# Shaping a minibinder against bacterial dUTP diphosphatase

The target is a bacterial dUTP diphosphatase: MEVYIKENPEEPSIKRPEYAGDAGYDLFARENPKISGDPVGRNKTLTATYKSIDYIEYDTKLIVAPADEREIYAMVYPRSSVSKYNLALANSVGVVDSGFRDTIKVRFRYIMQPQDIVMKDGEILGIKINTDKIYKKGDKIAQLIWCLHTHPFLNFNDRMPPSERELGGFGSTGV

The starting design is a 78-residue minibinder: SRLLTEAEQASARRTFRALAKAEGLSDKIADEFVASQTEQMKGGSTSLSALTPDDLEKLNRAVESFLRLYGPQMKANQ

The two are predicted to dock like this:
């Protein structure tokens, strides 16, 4: 099976995992993230104050295309390093359908901390992102896991096949 | 304008933790918010010993606003 890759030719990044037992192909942030939220001011920058933050989005600038759309697709998974940040993987591109031809983007929910609260004149102004607790341009932010493409036949039935697990549990009536 | 006594500091700390606990939040959340706000008010000190009674009144209002506006989200994050 074969996958076509479009990436910046001067800074290629996607490669097979170093260890044979690893499944994840690393994804990198290729620019500073975009913020979706309700800013206090005009601009949605990393240093702005927000009334609320919907998500932080990183663009990998990576396009993937399986040569045969019926063989494989990809999924976006978090890295373990995310636990050190104020981020949780949102359902951004989770499933990369084999026909998808835009750049893979990775979205995170921002996990607000008490220290992020900004006050002005005795009133809460909003929250500021702690930039030390998010991924930055150049970081490994997520990973791709390749999956076999399957479309099982759906048999709508009132009776289920017996199984070893169920037979032992209930003496199965199966009937 | 005098600074808070040790007794006043201890009493305030207990009050902030009790308010947070009533909203299902840990002492850590209360303490971290209070420390952050004290630092913002006093330009680098996180200690209640740097506050006057007027500062404490502002901090009380800040704690109440924080719990009202962000308490549910902070609880979900715990």
């Amino acid at each position: 099976m074969e996958v076509y890759i479009k990436e910046n030719p001067e800074e290629p990044s996607i490669k097979r995992p170093e260890y044979a037992g690893d499944a994840g192909y690393d994804l990198f942030a290729r620019e500073n993230p975009k913020i979706s939220g309700d800013p206090v001011g005009r601009n949605k920058t990393l240093t702005a104050t927000y009334k609320s933050i919907d998500y932080i989005e990183y663009d990998t600038k990576l396009i993937v295309a399986p040569a045969d759309e019926r063989e494989i697709y990809a999924m976006v998974y978090p890295r373990s390093s995310v636990s050190k940040y104020n981020l949780a993987l949102a359902n951004s591109v989770g499933v990369v359908d084999s026909g998808f031809r835009d750049t893979i983007k990775v979205r995170f929910r921002y996990i607000m901390q008490p220290q992020d609260i900004v006050m002005k004149d005795g009133e809460i102004l909003g929250i500021k992102i702690n930039t030390d607790k998010i991924y930055k341009k150049g970081d490994k932010i997520a990973q791709l896991i390749w999956c076999l493409h399957t479309h099982p036949f759906l048999n709508f039935n009132d009776r289920m096949p017996p199984s070893e697990r169920e037979l032992g549990g209930f003496g199965s009536t199966g009937v | 304008s005098r600074l808070l006594t040790e007794a006043e500091q201890a009493s305030a700390r207990r009050t902030f933790r009790a308010l947070a606990k009533a909203e299902g939040l840990s002492d850590k959340i209360a303490d971290e918010f209070v420390a952050s706000q004290t630092e913002q008010m006093k330009g680098g000190s996180t200690s209640l010993s740097a506050l006057t009674p007027d500062d404490l009144e502002k901090l009380n209002r800040a704690v109440e606003s924080f719990l009202r506006l962000y308490g549910p989200q902070m609880k979900a994050n715990q």

All the structures here are computed models of target and binder, and the binding outcomes are predictions drawn from them, not measurements.

## The binder face opposite target P114 to M119

The first variant makes four substitutions in the starting design, our initial reference: E32Y, A62F, L69V and Q73M. On binder helix 2, E32 rests against target P114 and Q115. On helix 3, A62, L69 and Q73 touch target M119, I124 and M112, respectively. The variant's predicted target affinity is far lower than the reference's. It has no reliable bound position in the model. Fitting two new aromatic rings may crowd the interface, but no single substitution can be blamed.

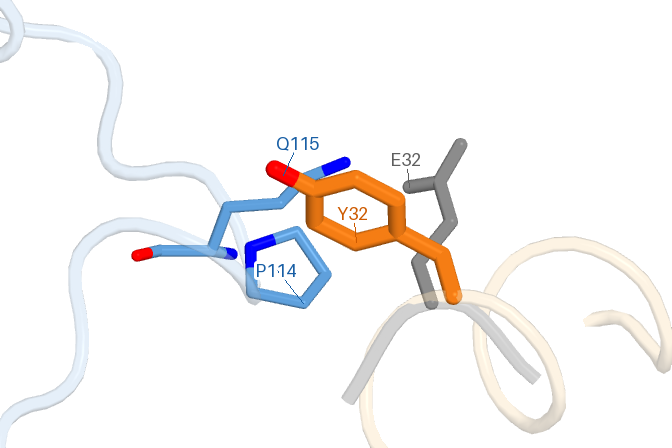
E32Y near target P114 and Q115, with the variant laid onto the reference pose, the old side chain gray, the new one orange and target residues blue. Dashes in these pictures mark polar contacts in a single prediction; the description keeps to bonds found in a majority of the models.

F33L replaces a helix 2 phenylalanine that lies against target I117. With this substitution, affinity for the target is expected to fall sharply. The model no longer places the binder with confidence. Leucine is also hydrophobic, so the size or flat shape of the ring probably matters here.

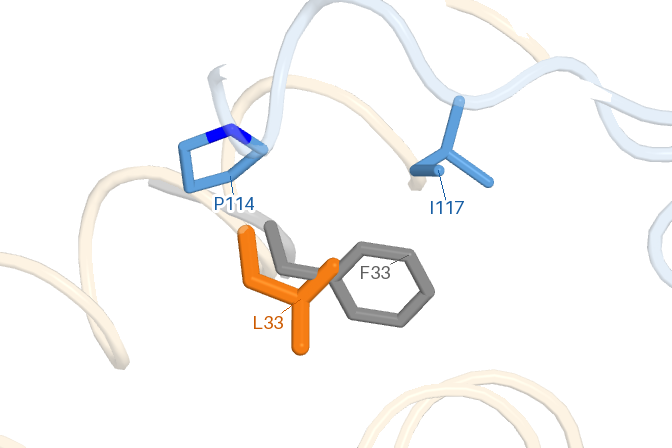
F33L beside target P114 and I117.

A7K puts a lysine on helix 1, where the alanine has no lasting contact with the target. At a glance, it seems about neutral for predicted binding, and the reference stays. The lysine also makes no steady contact, which likely explains why its charge matters so little.

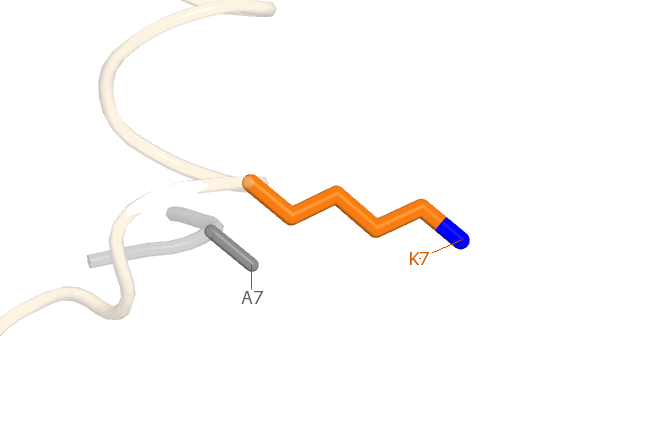
A7K, with no target residue close enough to draw.

Q40Y changes a helix 2 glutamine that hydrogen bonds to the backbone of target I117 and M119. This variant's computed affinity is far below that of the reference, and its placement becomes uncertain. A glutamine amide can donate and accept hydrogen bonds at once, a good match for an exposed strand edge. The bulky tyrosine probably cannot reproduce that geometry.

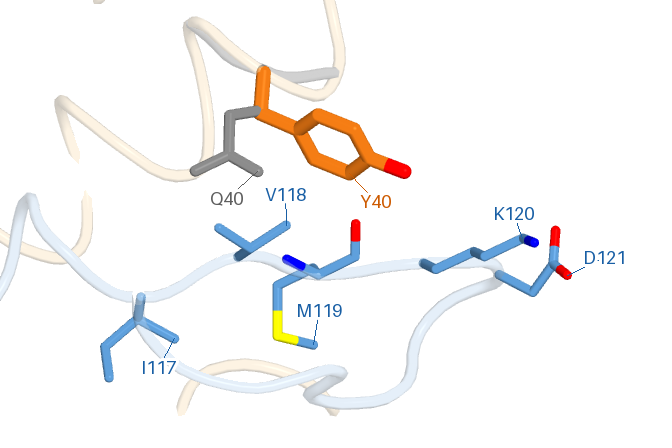
Q40Y laid onto the reference pose, alongside target I117 through D121.

## The patch around target I117 and I124

L69A trims a helix 3 leucine that leans on target I124. After this substitution, predicted affinity stays about where it was, and the reference keeps its leucine. The alanine only grazes I124, suggesting that this contact contributes little.

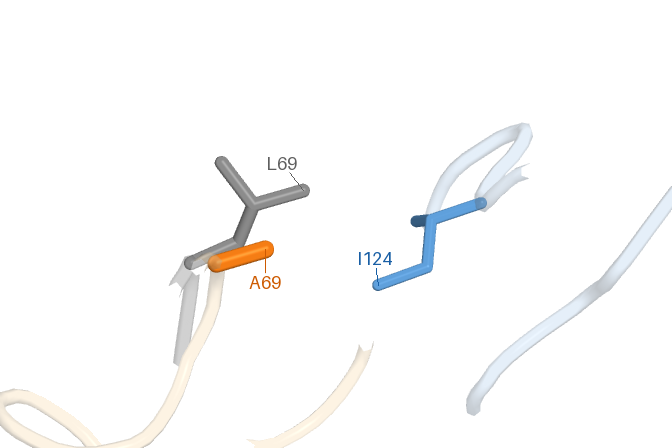
L69A next to target I124.

One helical turn away, F66I replaces a ring that meets target I117. The substitution seems to hurt predicted binding badly, and no convincing complex emerges. Isoleucine is shorter and branches close to the backbone, so it may fail to fill the ring's space, either against the target or between the binder's own helices.

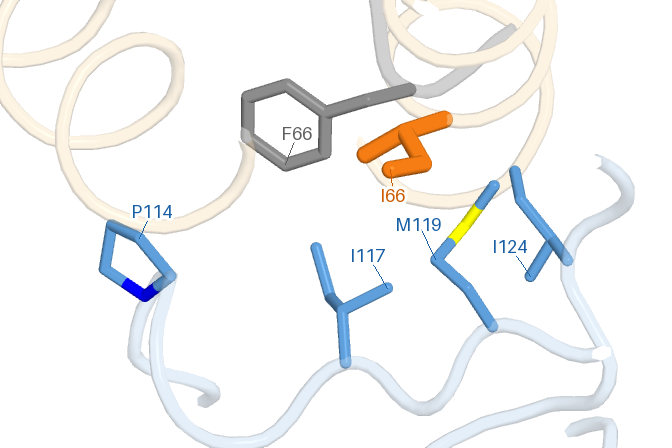
F66I among target P114, I117, M119 and I124.

The next variant reworks helix 2 with I29V, F33L, S36I and Q40H. Binder I29, F33 and S36 touch target P114, Q115 and I117, respectively, while Q40 bonds to the backbone of target I117 and M119. Modeled affinity is far lower than for the reference, with no dependable pose. F33L causes a large loss by itself, so this says little about the other three substitutions.

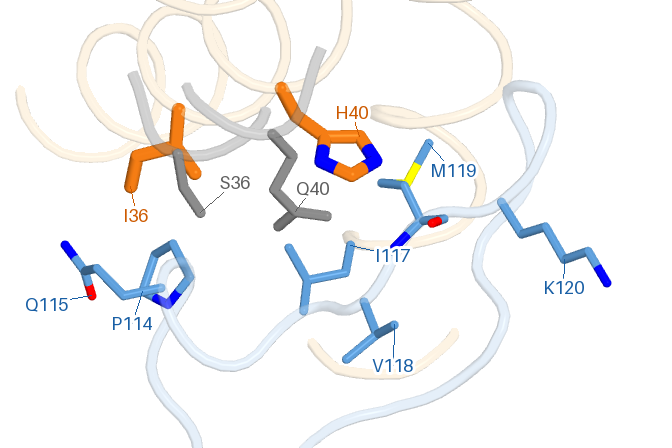
Q40H and S36I near target P114, Q115 and I117 through K120.

## Binder Y70 and its neighbors

Y70K changes a helix 3 tyrosine that hydrogen bonds to the backbone of target K51 and nestles among target M112, I117, I124 and I127. With lysine here, affinity is predicted to drop steeply. The binder's position is left unresolved. The likely cost is twofold: the ring's packing disappears, and a charge faces a hydrophobic pocket.

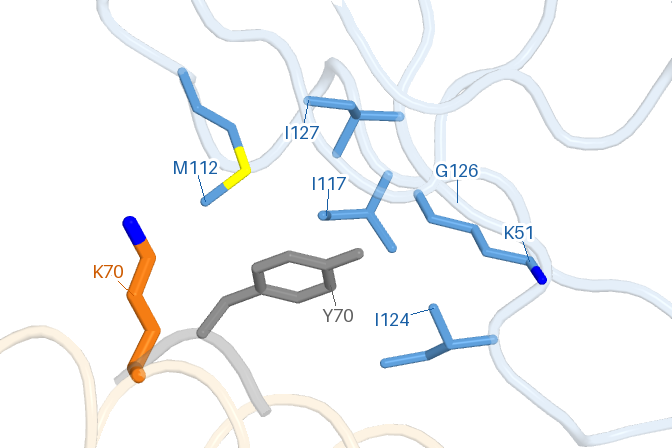
Y70K laid onto the reference pose, amid target K51, M112, I117, I124 and I127.

E32A, F33H, F66L and L69W arrive together. In the reference, E32 contacts target P114 and Q115, both phenylalanines contact target I117, and L69 contacts target I124. The set appears very damaging to predicted binding and yields no trustworthy pose. Losing both phenylalanines is a plausible cause, given the earlier single substitutions, though these particular replacements are not tested alone.

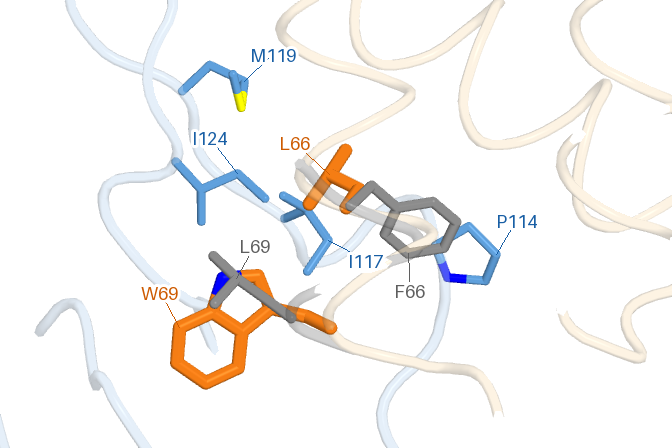
L69W and F66L laid onto the reference pose, near target P114, I117, M119 and I124.

Another variant combines Q37E, A62Y, Y70W and M74A. On helix 2, Q37 bonds to the backbone of target I117 and, like binder A62, touches target M119. On helix 3, Y70 fills its pocket and M74 lies along target M112, Q113 and P114. Predicted affinity comes out far below the reference's, and the model cannot settle on a complex. Glutamate lacks glutamine's hydrogen bond donor, alanine gives up methionine's reach, and the new rings need room. Any of these could contribute.

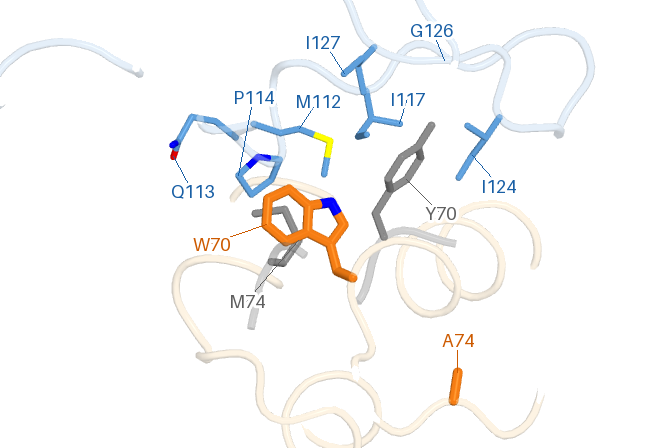
Y70W and M74A laid onto the reference pose, near target M112 through P114, I117, I124 and I127.

Next come E32V, F66Y, L69A and Y70I. These alter binder E32 beside target P114 and Q115, F66 on target I117, L69 on target I124, and the pocket tyrosine bonded to target K51. With all four, affinity is expected to decrease greatly. No well-defined pose results. Since L69A is tolerated alone, suspicion falls on the others, especially the substitutions at the sensitive positions 66 and 70.

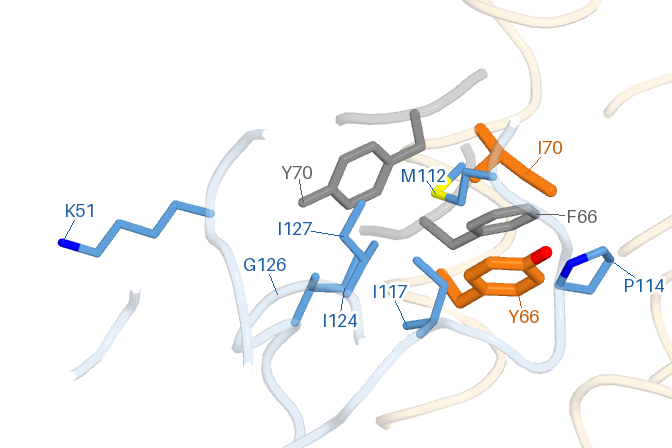
Y70I and F66Y with target K51, M112, P114, I117, I124 and I127.

E32S, S36A, A62G and Y70W shrink three side chains and enlarge the one in the pocket. Beforehand, E32 touches target P114 and Q115, S36 touches target Q115, and A62 touches target M119. This combination seems to hurt predicted binding, though less severely than the previous one.

Binder W70 still packs among target M112, I117, I124 and I127 but lacks the bond to K51. S32 and A36 keep hold of target P114 and Q115, respectively, while G62 only brushes the surface. Binder K58 and R61 now reach target D121, whereas L69 and Q73 lose their packing and N77 loses its bond to the target M112 backbone. Helix 3 may be shifting in response to the larger ring, the glycine or both.

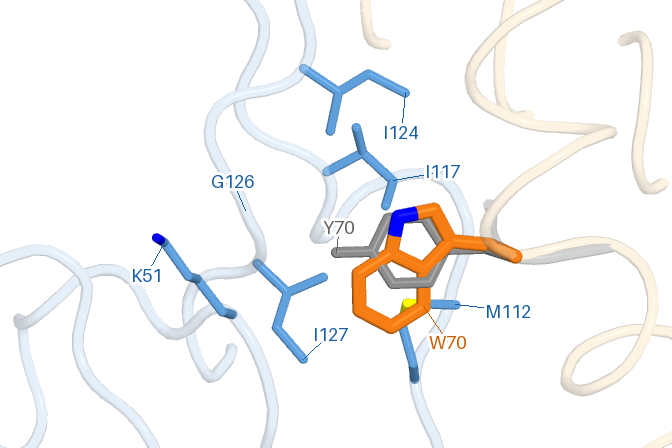
Y70W surrounded by target K51, M112, I117, I124 and I127.

## The flanks at target M119 and I111

Q37M, T38I, N60S and E64Q span helices 2 and 3. Of the old residues, only Q37 steadily engages the target, bonding to the I117 backbone and touching M119. This variant has higher predicted affinity than the reference and takes its place, carrying all four substitutions forward.

Binder M37 gives up the hydrogen bond but stays against target M119. Q40 gains packing with target V118 and M119, and F66 with target M112. Meanwhile, F33 and Y70 lose contact with target I117, and S36 with target Q115. Methionine may suit this greasy surface better than glutamine, but the other three substitutions could act through the binder's fold, so the credit belongs to the set.

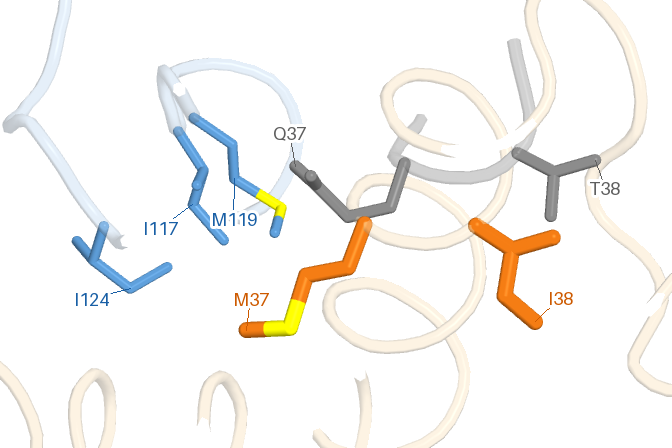
Q37M and T38I, shown with target I117, M119 and I124.

N77M changes a residue near the end of helix 3 that touches target I111 in the new reference. With methionine there, affinity is expected to decrease. M77 still meets target I111, F33 picks up target Q113 and I117, and S36 gains target P114 as binder M74 loses it. These shifts offer no clear explanation, although methionine cannot form the hydrogen bond to the target backbone that asparagine makes in the starting design.

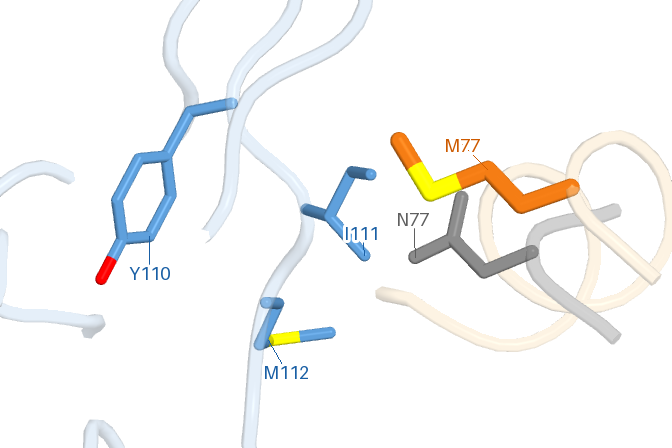
N77M beside target Y110, I111 and M112.

## The aromatic core and its surroundings

E32W, F33L, F66H and Y70F change all three central rings and a neighbor. In this reference, E32 and F33 touch target P114, and F66 touches target M112, I117 and I124. Y70 bonds to the target K51 backbone and meets target M112 and I127. The set looks very harmful to predicted binding, leaving no credible pose. Phenylalanine at 70 lacks the hydroxyl for that bond, but the costly F33L and the other substitutions obscure how much this matters.

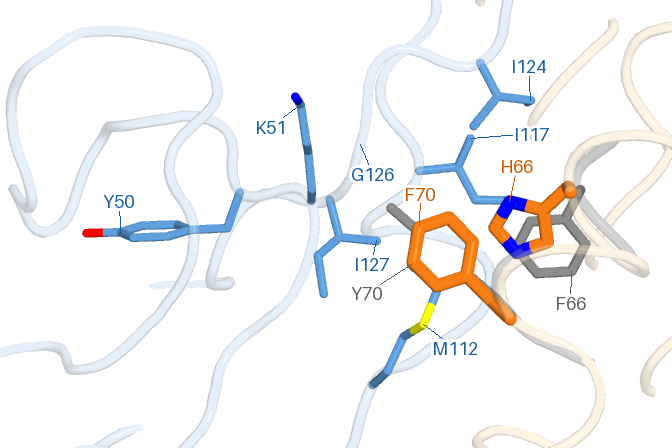
Y70F and F66H laid onto the reference pose, near target Y50, K51, M112, I117, I124 and I127.

A10E adds a negative charge to helix 1, at an alanine with no steady target contact. The variant's predicted affinity is higher than the reference's, and it becomes the new reference. E10 makes no steady contact either. Elsewhere, F33 and M37 gain contact with target I117, and S36 with target Q115, while Q40 stops packing against target V118 and M119, and F66 against target M112. An indirect effect on the helix bundle is possible, but the contacts do not explain the gain.

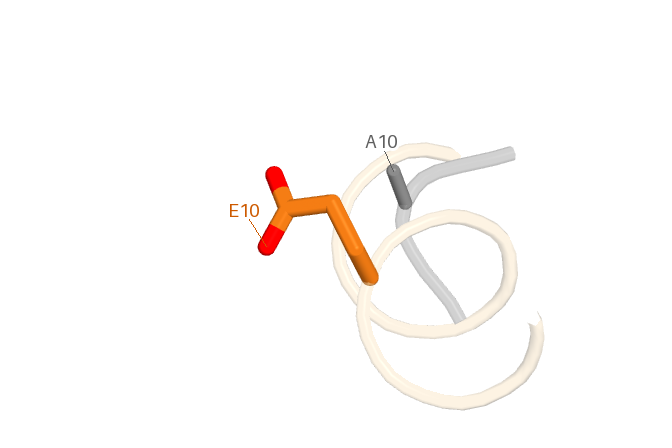
A10E, with no target residue near enough to appear.

E32K, K58R, R61V and L69E redistribute charge around the rim. Binder E32 touches target P114. On helix 3, K58 rests on target G122, R61 skims it, and L69 meets target I124. With these substitutions, affinity is predicted to fall a long way.

K32 stays on target P114 and R58 bonds to the target D121 backbone, but V61 and E69 have no steady contact. The contact shifts that accompanied A10E also reverse. Because alanine is tolerated at 69 in the starting design, lost leucine packing seems an insufficient reason. A charge near hydrophobic I124, or the altered charges elsewhere, may matter more.

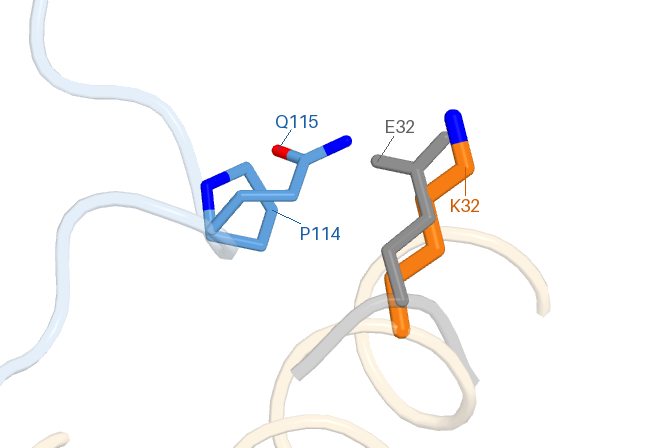
E32K facing target P114 and Q115.

F33Y adds a hydroxyl to the helix 2 ring, which now sits against target I117 and I124. It seems to weaken predicted binding, and the reference stays. Y33 bonds to the target M112 backbone and contacts M112, Q113, P114 and I117, but leaves I124. Binder S36 trades target Q115 for packing and a backbone bond with P114, and Q40 gains packing on target M119. However, I29 loses target P114 and M37 loses target I117. Satisfying the hydroxyl may pull the ring aside, costing more in hydrophobic fit than the new bonds return.

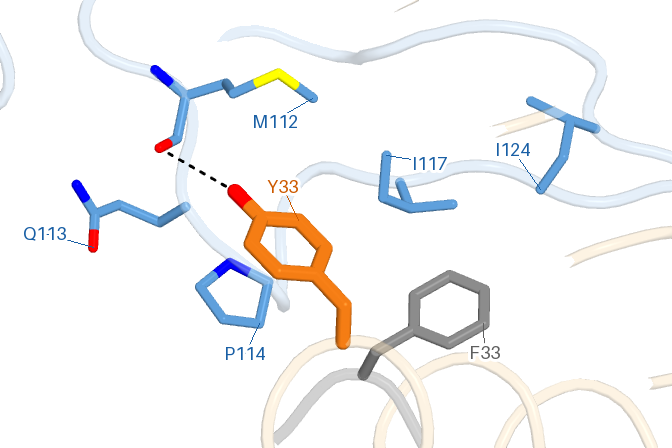
F33Y among target M112, Q113, P114, I117 and I124.

## The whole interface

The best design carries A10E, Q37M, T38I, N60S and E64Q. It is predicted to bind far better than the starting design, and its interface is modeled with confidence.

Its sequence is: SRLLTEAEQESARRTFRALAKAEGLSDKIADEFVASMIEQMKGGSTSLSALTPDDLEKLSRAVQSFLRLYGPQMKANQ

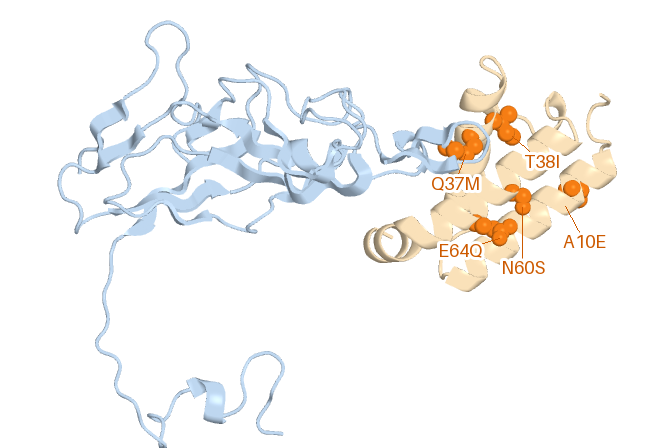
The final complex, with the target pale blue, the binder pale orange and side chains that differ from the start as orange spheres.

The predictions favor a binder that covers the target's hydrophobic M112, P114, I117, M119, I124 and I127 while bonding to nearby backbone. At the center, they prefer phenylalanine at binder positions 33 and 66, tyrosine at 70 to fill the pocket and reach the target K51 backbone, and glutamine at 40 for the backbone of target I117 and M119. Every single substitution tried at these four positions lowers predicted affinity.

Around that core, asparagine is favored over methionine at binder position 77, and the best design has methionines at 37 and 74, though neither is tested alone. Position 69 tolerates alanine. Away from the interface, glutamate at 10 helps predicted binding for reasons that remain unclear.

The predictions argue against swapping the central rings for aliphatic or charged side chains, adding a hydroxyl at 33, or putting a bulky ring at 40. They also suggest caution about changing several rim charges at once, and about accepting a new hydrogen bond when it disturbs the surrounding packing.